Mutating a minibinder against a sunflower ankyrin repeat protein

The target is a putative ankyrin repeat-containing domain-containing protein from Helianthus annuus.

Target sequence: MQNKFQQEENLGGSSNKKTKNRDIHSSLCKFTVKGDWSKAESILKKDKNLVTKAISSDFSTMLHIAVGIGHNEFVKKLLTYINDEQVLQKRDSDGSTALHIAAIVGNKHAAELLVKKNKKLLRITDQNGDEPLHKAYENMHLDTIGYLLKAVKDSGKPTQSSSDVSVGHPNDEIGVRLLVNAISAKQYSKYTY

Starting binder sequence: MLPFKPLVDVILSGSLNAFKAFYEKYKSPENQEMFRQMYKIFLEVNDADSEEDLEFLAELLAA

Folding the sequences together gives this model.
């Protein structure tokens, strides 16, 4: 017995616009992957809202892709087009922001640029409930771990109710950090345990 | 891997005694270099430069 009650309605006009958007997104993705700012910018100048759009099948934006590959000059220029902090908080298919991507790949320079632009990124969790710091730790990117920990401390206190941590920051004298680094280098070379 | 949340809590606390207790609880031959690196981060994040802070660095480097 044959089923004869299949019915289809054609919405061709909407389909054509989706195809054109995919072509624009595909071109933009290609130029972002290559780090070709000149060609990427020519597209963005026609439609600045493309900076907010998922342009790949994993729901990555230009910012996710540029950060993940390590095109840091591209990232720096792209950030001049992003003034809405909610654009920085866009999440890919894993719930990752661009800061999560920086942490995963160990792109400390991009992490610094992103946190400077929006410190709220430090607290956004991916679909596993992981903050960017956790991703840097999982991937053992030591310089990125150190930066993100410092940024978390400087931005506020996540959870300290179980410890009697002092409220004030220790004295921030000029060169305290430089002094610790110099003493550590001297003690490493000086101590012969 | 060292347990993430307790390690972060210890580093952000800035307490040398908390770090030492964490080290004694979790140390092993396999994770000594990890502890050296995490303690350097502890010193850097907390701007820690007391004599006791640096003495513990020397102990970790010698271990």
């Amino acid at each position: 017995m044959q089923n004869k009650f299949q019915q289809e309605e054609n919405l061709g006009g909407s389909s054509n616009k989706k195809t054109k958007n995919r072509d624009i997104h595909s071109s933009l993705c290609k130029f972002t992957v290559k780090g070709d700012w000149s060609k990427a910018e020519s597209i963005l100048k026609k439609d600045k809202n493309l900076v907010t759009k998922a342009i790949s099948s994993d729901f990555s934006t230009m910012l996710h892709i540029a950060v993940g590959i390590g095109h840091n000059e591209f990232v720096k220029k792209l950030l001049t087009y992003i003034n809405d902090e909610q654009v920085l908080q866009k999440r890919d298919s894993d719930g990752s922001t661009a800061l999560h991507i920086a942490a995963i790949v160990g792109n400390k320079h991009a992490a610094e640029l992103l946190v400077k632009k929006n410190k709220k990124l430090l607290r956004i969790t991916d679909q596993n409930g992981d903050e960017p710091l956790h991703k840097a730790y999982e991937n053992m990117h030591l310089d990125t771990i150190g930066y993100l920990l410092k940024a978390v401390k400087d931005s506020g206190k996540p959870t300290q109710s179980s410890s009697d941590v002092s409220v004030g920051h220790p004295n921030d004298e000029i060169g305290v950090r430089l002094l610790v680094n110099a003493i550590s280098a001297k003690q490493y070379s000086k101590y012969t345990y | 891997m060292l347990p993430f949340k307790p390690l972060v809590d210890v580093i952000l606390s800035g307490s040398l005694n908390a770090f030492k207790a964490f080290y004694e609880k979790y140390k092993s031959p396999e994770n000594q270099e990890m502890f050296r690196q995490m303690y350097k981060i502890f010193l850097e994040v907390n701007d820690a430069d007391s004599e006791e802070d640096l003495e513990f660095l020397a102990e970790l480097l010698a271990a």

Every structure and every change in binding described here is predicted by a computer model, and none has been measured.

The first step changes the binder's lysine 5 to histidine and valine 45 to methionine. Lys5, in helix 1, only grazes the target's Thr159, while Val45, in helix 3, rests against the target's Leu149, Lys150 and Lys153. The pair scores far below the starting design, which remains the parent, the design on which further mutations are made. The model cannot place this variant reliably, so there are no new contacts to read. A long methionine may crowd a site that suits a compact valine, but the histidine could also be responsible.

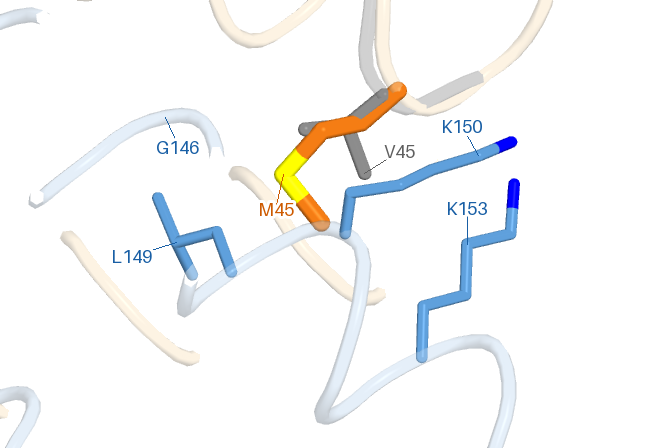
Valine 45 to methionine on the parent's pose, with the old side chain in gray, the new one in orange and the target's Gly146, Leu149, Lys150 and Lys153 in blue. Dashes in these pictures mark polar contacts in a single prediction; the discussion ignores those that don't recur across predictions.

The next step changes lysine 5 to arginine, keeping the positive charge on a residue that has only that glancing contact with the target's Thr159. The calculation sees about the same interaction, and the parent is unchanged. The binder shifts and Arg5 forms a salt bridge with the target's Glu131. An exposed ion pair must compete with water, which may be why this one brings no clear gain.

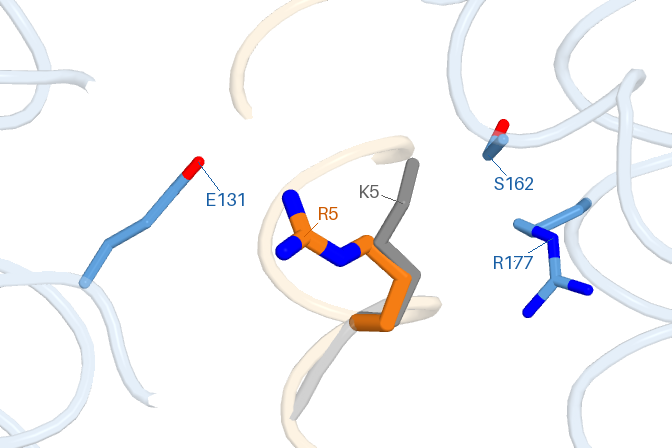
Lysine 5 to arginine, with the target's Glu131, Ser162 and Arg177.

Phenylalanine 4 to tyrosine adds a hydroxyl to a helix 1 ring that lies against the target's Leu133, His134 and Tyr137. This mutation is expected to help, and the variant becomes the parent. With some movement of the binder, Tyr4 keeps all three contacts and gains a hydrogen bond to the backbone of the target's His134. The likely benefit is that it adds a polar anchor without giving up any aromatic packing.

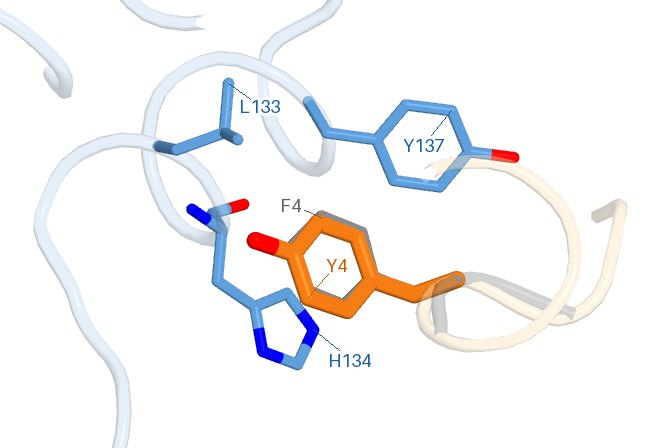
Phenylalanine 4 to tyrosine, with the target's Leu133, His134 and Tyr137.

Two helix 1 mutations then come together, tyrosine 4 to methionine and isoleucine 11 to tyrosine. Tyr4 makes the packing and hydrogen bond just described, and Ile11 touches the target's Leu149. The calculation strongly disfavors the pair, and neither is kept. No dependable bound structure emerges. Methionine lacks both the ring and the hydroxyl, and a tyrosine may be too bulky beside Leu149, so either change could account for the loss.

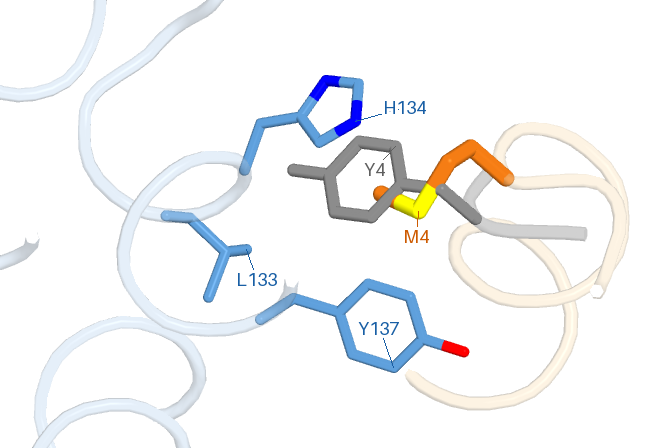
Tyrosine 4 to methionine on the parent's pose, with the target's Leu133, His134 and Tyr137.

Lysine 5 to arginine returns, now alongside methionine 34 to glutamate. In this parent Lys5 has no consistent partner, and Met34, in helix 3, leans on the target's Met140. The modelled interaction gets stronger, and both mutations are carried forward. Arg5 again pairs with the target's Glu131, while Glu34 lies against the target's Tyr137 and hydrogen bonds to it. As the binder resettles, its Tyr4 gains a hydrogen bond to Glu131 and its Met38 comes to rest on Tyr137.

A carboxylate is a good acceptor for a tyrosine hydroxyl, and arginine alone made little difference earlier, so it is tempting to credit Glu34. However, that earlier parent still had Phe4, and Glu34 is not tested alone. The gain belongs to the pair, and plausibly reflects the fuller set of contacts around Glu131 and Tyr137.

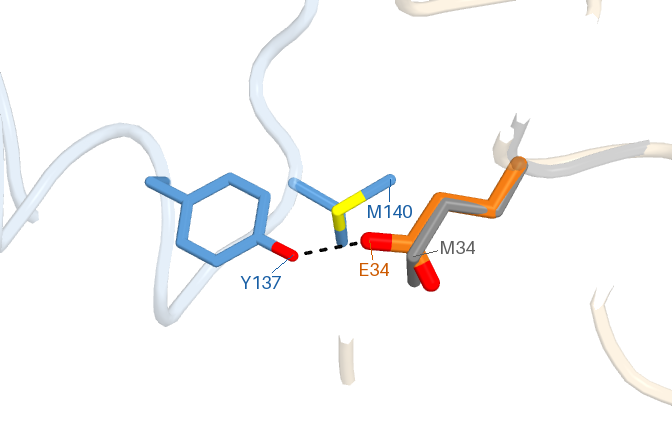
Methionine 34 to glutamate, with the target's Tyr137 and Met140.

Glutamate 52 to aspartate shortens an acidic side chain in helix 4 that has no regular contact with the target. The variant scores above the parent and takes its place. Asp52 has no regular contact either. The binder's position changes somewhat, but the contacts do not explain the improvement.

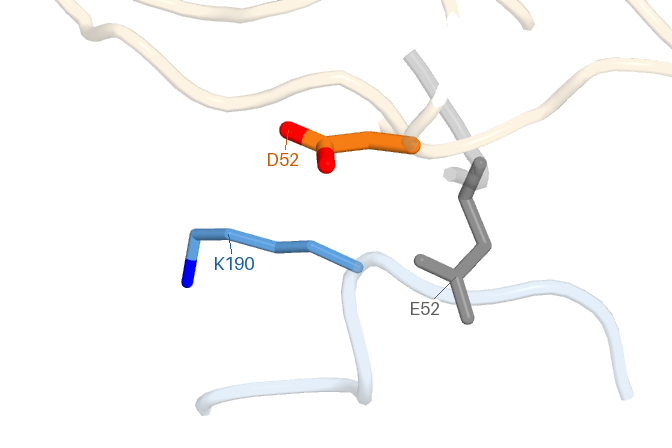
Glutamate 52 to aspartate, with the target's Lys190.

In helix 2, lysine 25 to glutamine removes a positive charge from a residue that does not engage the target. The predicted binding is essentially unchanged, so the parent keeps Lys25. Gln25 also stays out of the interface as the pose adjusts, which suggests that this charge matters little to the interaction.

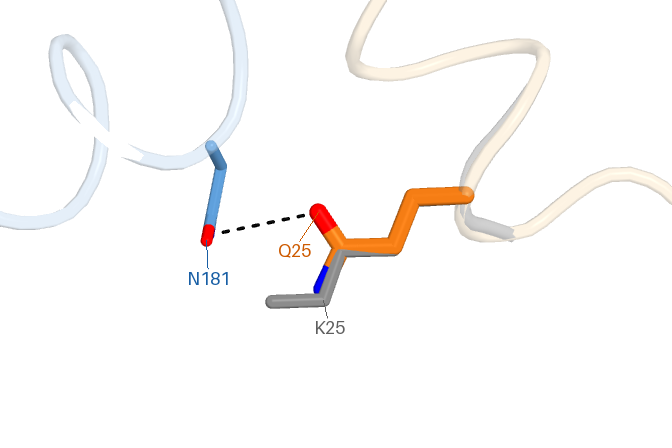
Lysine 25 to glutamine, with the target's Asn181.

The following step changes phenylalanine 35 to histidine, at a helix 3 position with no lasting target contact. This is expected to hurt, and it is set aside. His35 finds no partner on the target, although the binder moves so that its Leu57 meets the target's Ile183 and its Leu61 meets Gln187. Those extra contacts do not translate into a better result. Phe35 may support the binder's own hydrophobic packing, a job that a smaller, more polar ring would do less well.

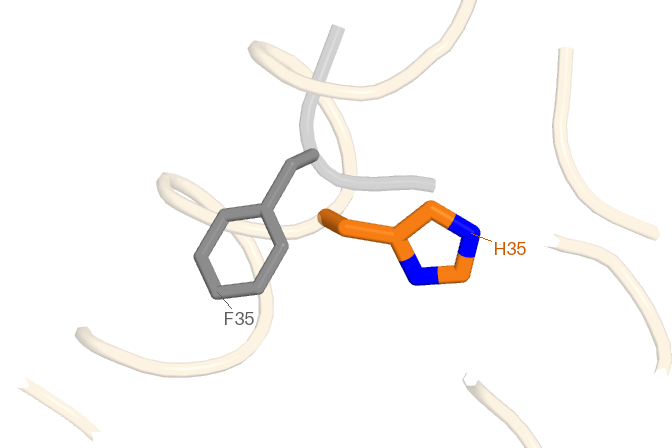
Phenylalanine 35 to histidine, with no target residue near enough to draw.

Serine 15 to aspartate puts a negative charge in the loop after helix 1, where the serine is clear of the target. The modelled interaction gets weaker, and Ser15 is retained. Asp15 is also clear of the target, yet the binder adopts a different pose. The effect is presumably indirect, perhaps through the shape of the loop.

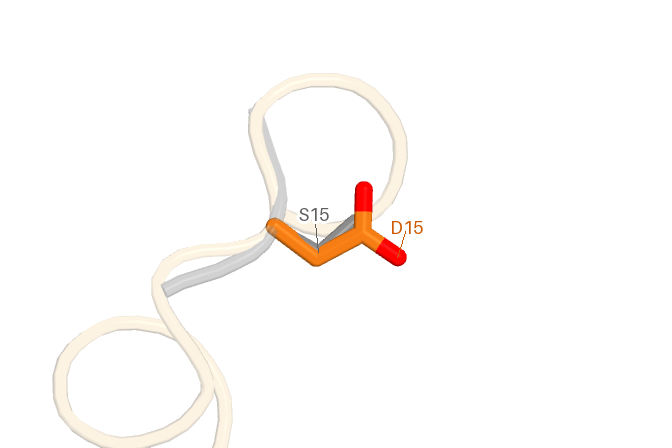
Serine 15 to aspartate, with no target residue in range.

Near the binder's N-terminus, leucine 2 to methionine alters a loop residue that forms a backbone hydrogen bond with the target's Tyr137. The variant scores far below the parent and is dropped. Met2 preserves that bond, but the pose shifts, and the binder's Glu34 now packs against the target's Met140 instead of Tyr137. The branched leucine may help hold the surrounding residues in place around Tyr137. A side chain can evidently matter even when the visible contact is made by the backbone.

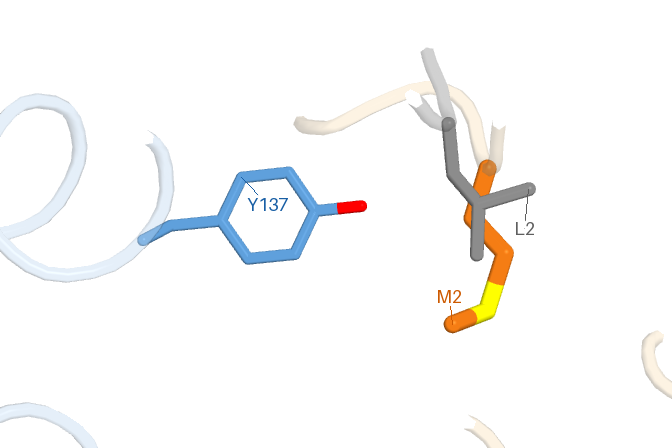
Leucine 2 to methionine, with the target's Tyr137.

Another step combines serine 28 to threonine, in the loop before helix 3, with tyrosine 39 to phenylalanine, within that helix. Neither original residue makes a stable contact with the target. The combination is disfavored by the calculation, and the parent stands. The pose moves, but neither replacement joins the interface, so the contacts offer no explanation and no way to divide the loss between them.

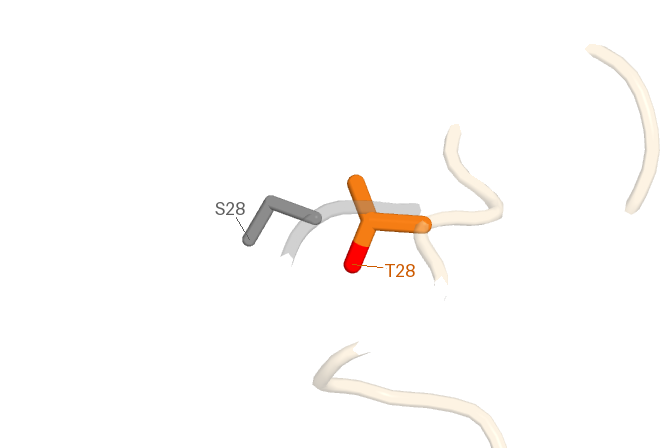
Serine 28 to threonine, with no target residue close by.

Leucine 61 to glutamate changes the end of helix 4. This leucine lay against the target's Tyr188 in the starting design, but has no persistent contact in the current parent. The mutation is favored by the calculation and passes into the new parent. The binder shifts, with Glu61 likewise making no persistent contact. A charged residue may suit this spot better than an unpartnered hydrophobic one, though nothing in the contacts confirms it.

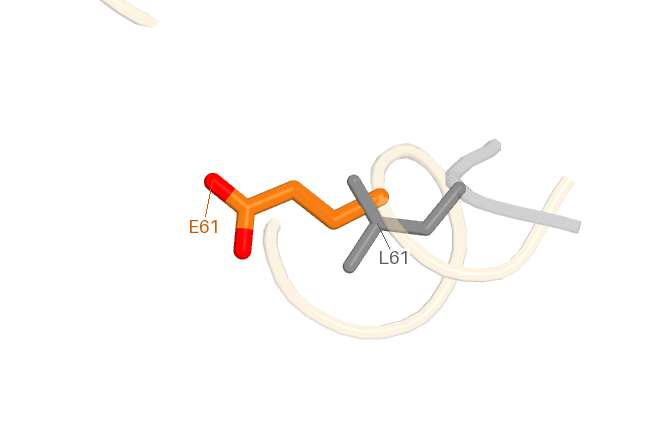
Leucine 61 to glutamate, with no target residue within drawing distance.

Methionine 38 to valine shortens a helix 3 side chain that presses against the target's Tyr137. The modelled interaction gets much weaker, so Met38 stays. In the shifted pose, Val38 has no steady hold on the target. It is probably too short to reach the tyrosine ring, and its branching close to the backbone also makes it a poorer helix former.

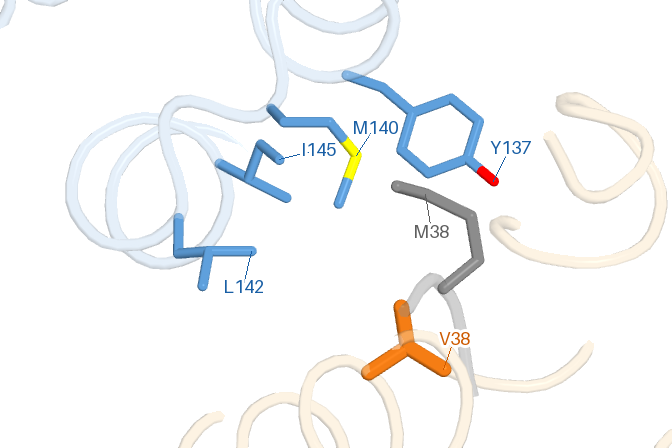
Methionine 38 to valine, with the target's Tyr137, Met140, Leu142 and Ile145.

Back in helix 1, leucine 12 to glutamine makes a polar residue of one that contacts the target's Leu149 and Lys153. It scores below the parent and is not adopted. After a shift in pose, Gln12 still touches Leu149 and hydrogen bonds to its backbone, but no longer packs with Lys153. The new bond apparently does not repay the lost hydrophobic contact. At position 4, by contrast, a hydrogen bond came with the packing intact.

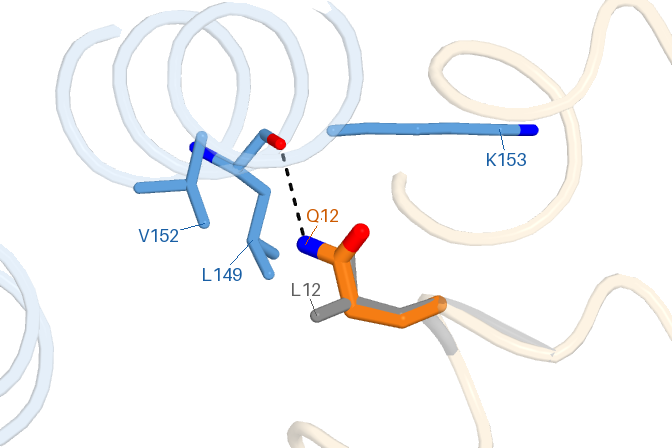
Leucine 12 to glutamine, with the target's Leu149, Val152 and Lys153.

Leucine 7 to isoleucine keeps the size but moves the branch point of a helix 1 side chain that sits against the target's Tyr137. The change is expected to hurt, and the parent keeps its leucine. Ile7 still reaches Tyr137, but the binder moves and its Glu34 loses its packing on that ring. Shape seems to matter here as well as hydrophobicity, perhaps because several binder residues must fit around one tyrosine.

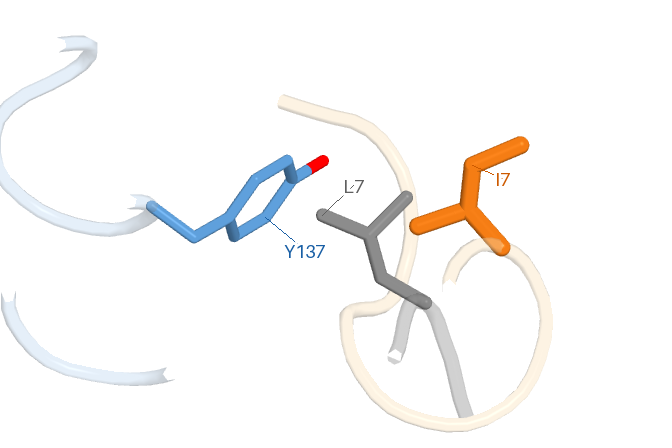
Leucine 7 to isoleucine, with the target's Tyr137.

Leucine 7 to valine is then paired with glutamine 37 to isoleucine. Leu7 contacts the target's Tyr137, and Gln37, in helix 3, contacts the target's Leu142. The calculation strongly disfavors this variant, leaving the parent in place. Ile37 maintains the contact with Leu142, but Val7 only brushes Tyr137. As the binder shifts, its Tyr4 loses packing with Glu131, its Glu34 with Tyr137 and its Ile41 with Leu142, and a new salt bridge between the binder's Asp9 and the target's Arg177 does not compensate. The result fits a preference for leucine's reach and shape at position 7, although Ile37 may share the blame.

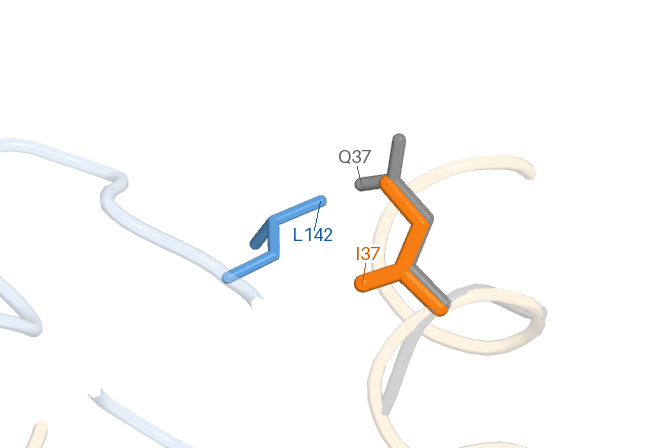
Glutamine 37 to isoleucine, with the target's Leu142.

The best design overall carries five mutations: phenylalanine 4 to tyrosine, lysine 5 to arginine, methionine 34 to glutamate, glutamate 52 to aspartate and leucine 61 to glutamate. It scores far above the starting design, and its interface is predicted with confidence.

Final binder sequence: MLPYRPLVDVILSGSLNAFKAFYEKYKSPENQEEFRQMYKIFLEVNDADSEDDLEFLAELEAA

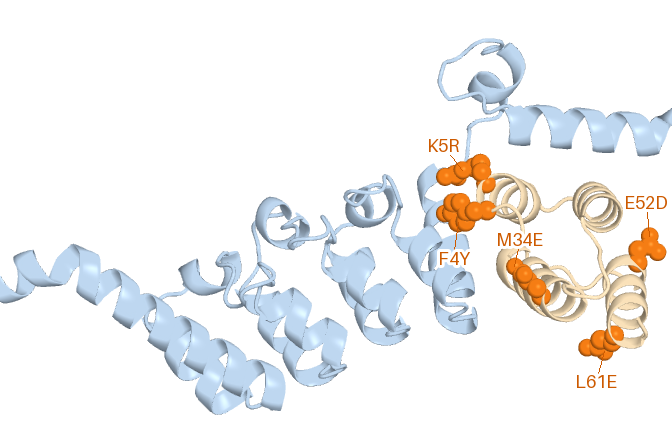
The final complex, with the target in pale blue, the binder in pale orange and the side chains that differ from the start as orange spheres.

The predictions favor a binder that surrounds the target's Tyr137, using Met1, the backbone of Leu2, and the side chains of Tyr4, Leu7, Glu34 and Met38. They prefer leucine at positions 2 and 7, a long hydrophobic side chain at 38, and at 4 an aromatic ring whose hydroxyl can reach the target's His134 backbone and Glu131. Arginine at 5, facing Glu131, and glutamate at 34, accepting a hydrogen bond from Tyr137, are favored together.

The other main hydrophobic patch centers on the target's Leu149, covered by the binder's Val8, Ile11, Leu12 and Val45. Nearby, the binder's Gln37 and Ile41 cover Leu142, with Ile41 also on Ile145, and its Val10 meets Leu179. The binder's Asn46 and Asp47 supply polar partners for the target's Lys153 and Lys150. Of these positions only 12 is tested alone, and there leucine is preferred to glutamine. Larger residues at 11 and 45 are suspect, though each appears only in a double mutant.

Away from the interface, the calculation favors Asp52 and Glu61 and prefers to keep Ser15 and Phe35, for reasons the contacts do not reveal. Above all, it disfavors shortening or reshaping the hydrophobic side chains around Tyr137, and giving up existing packing for a new hydrogen bond or salt bridge.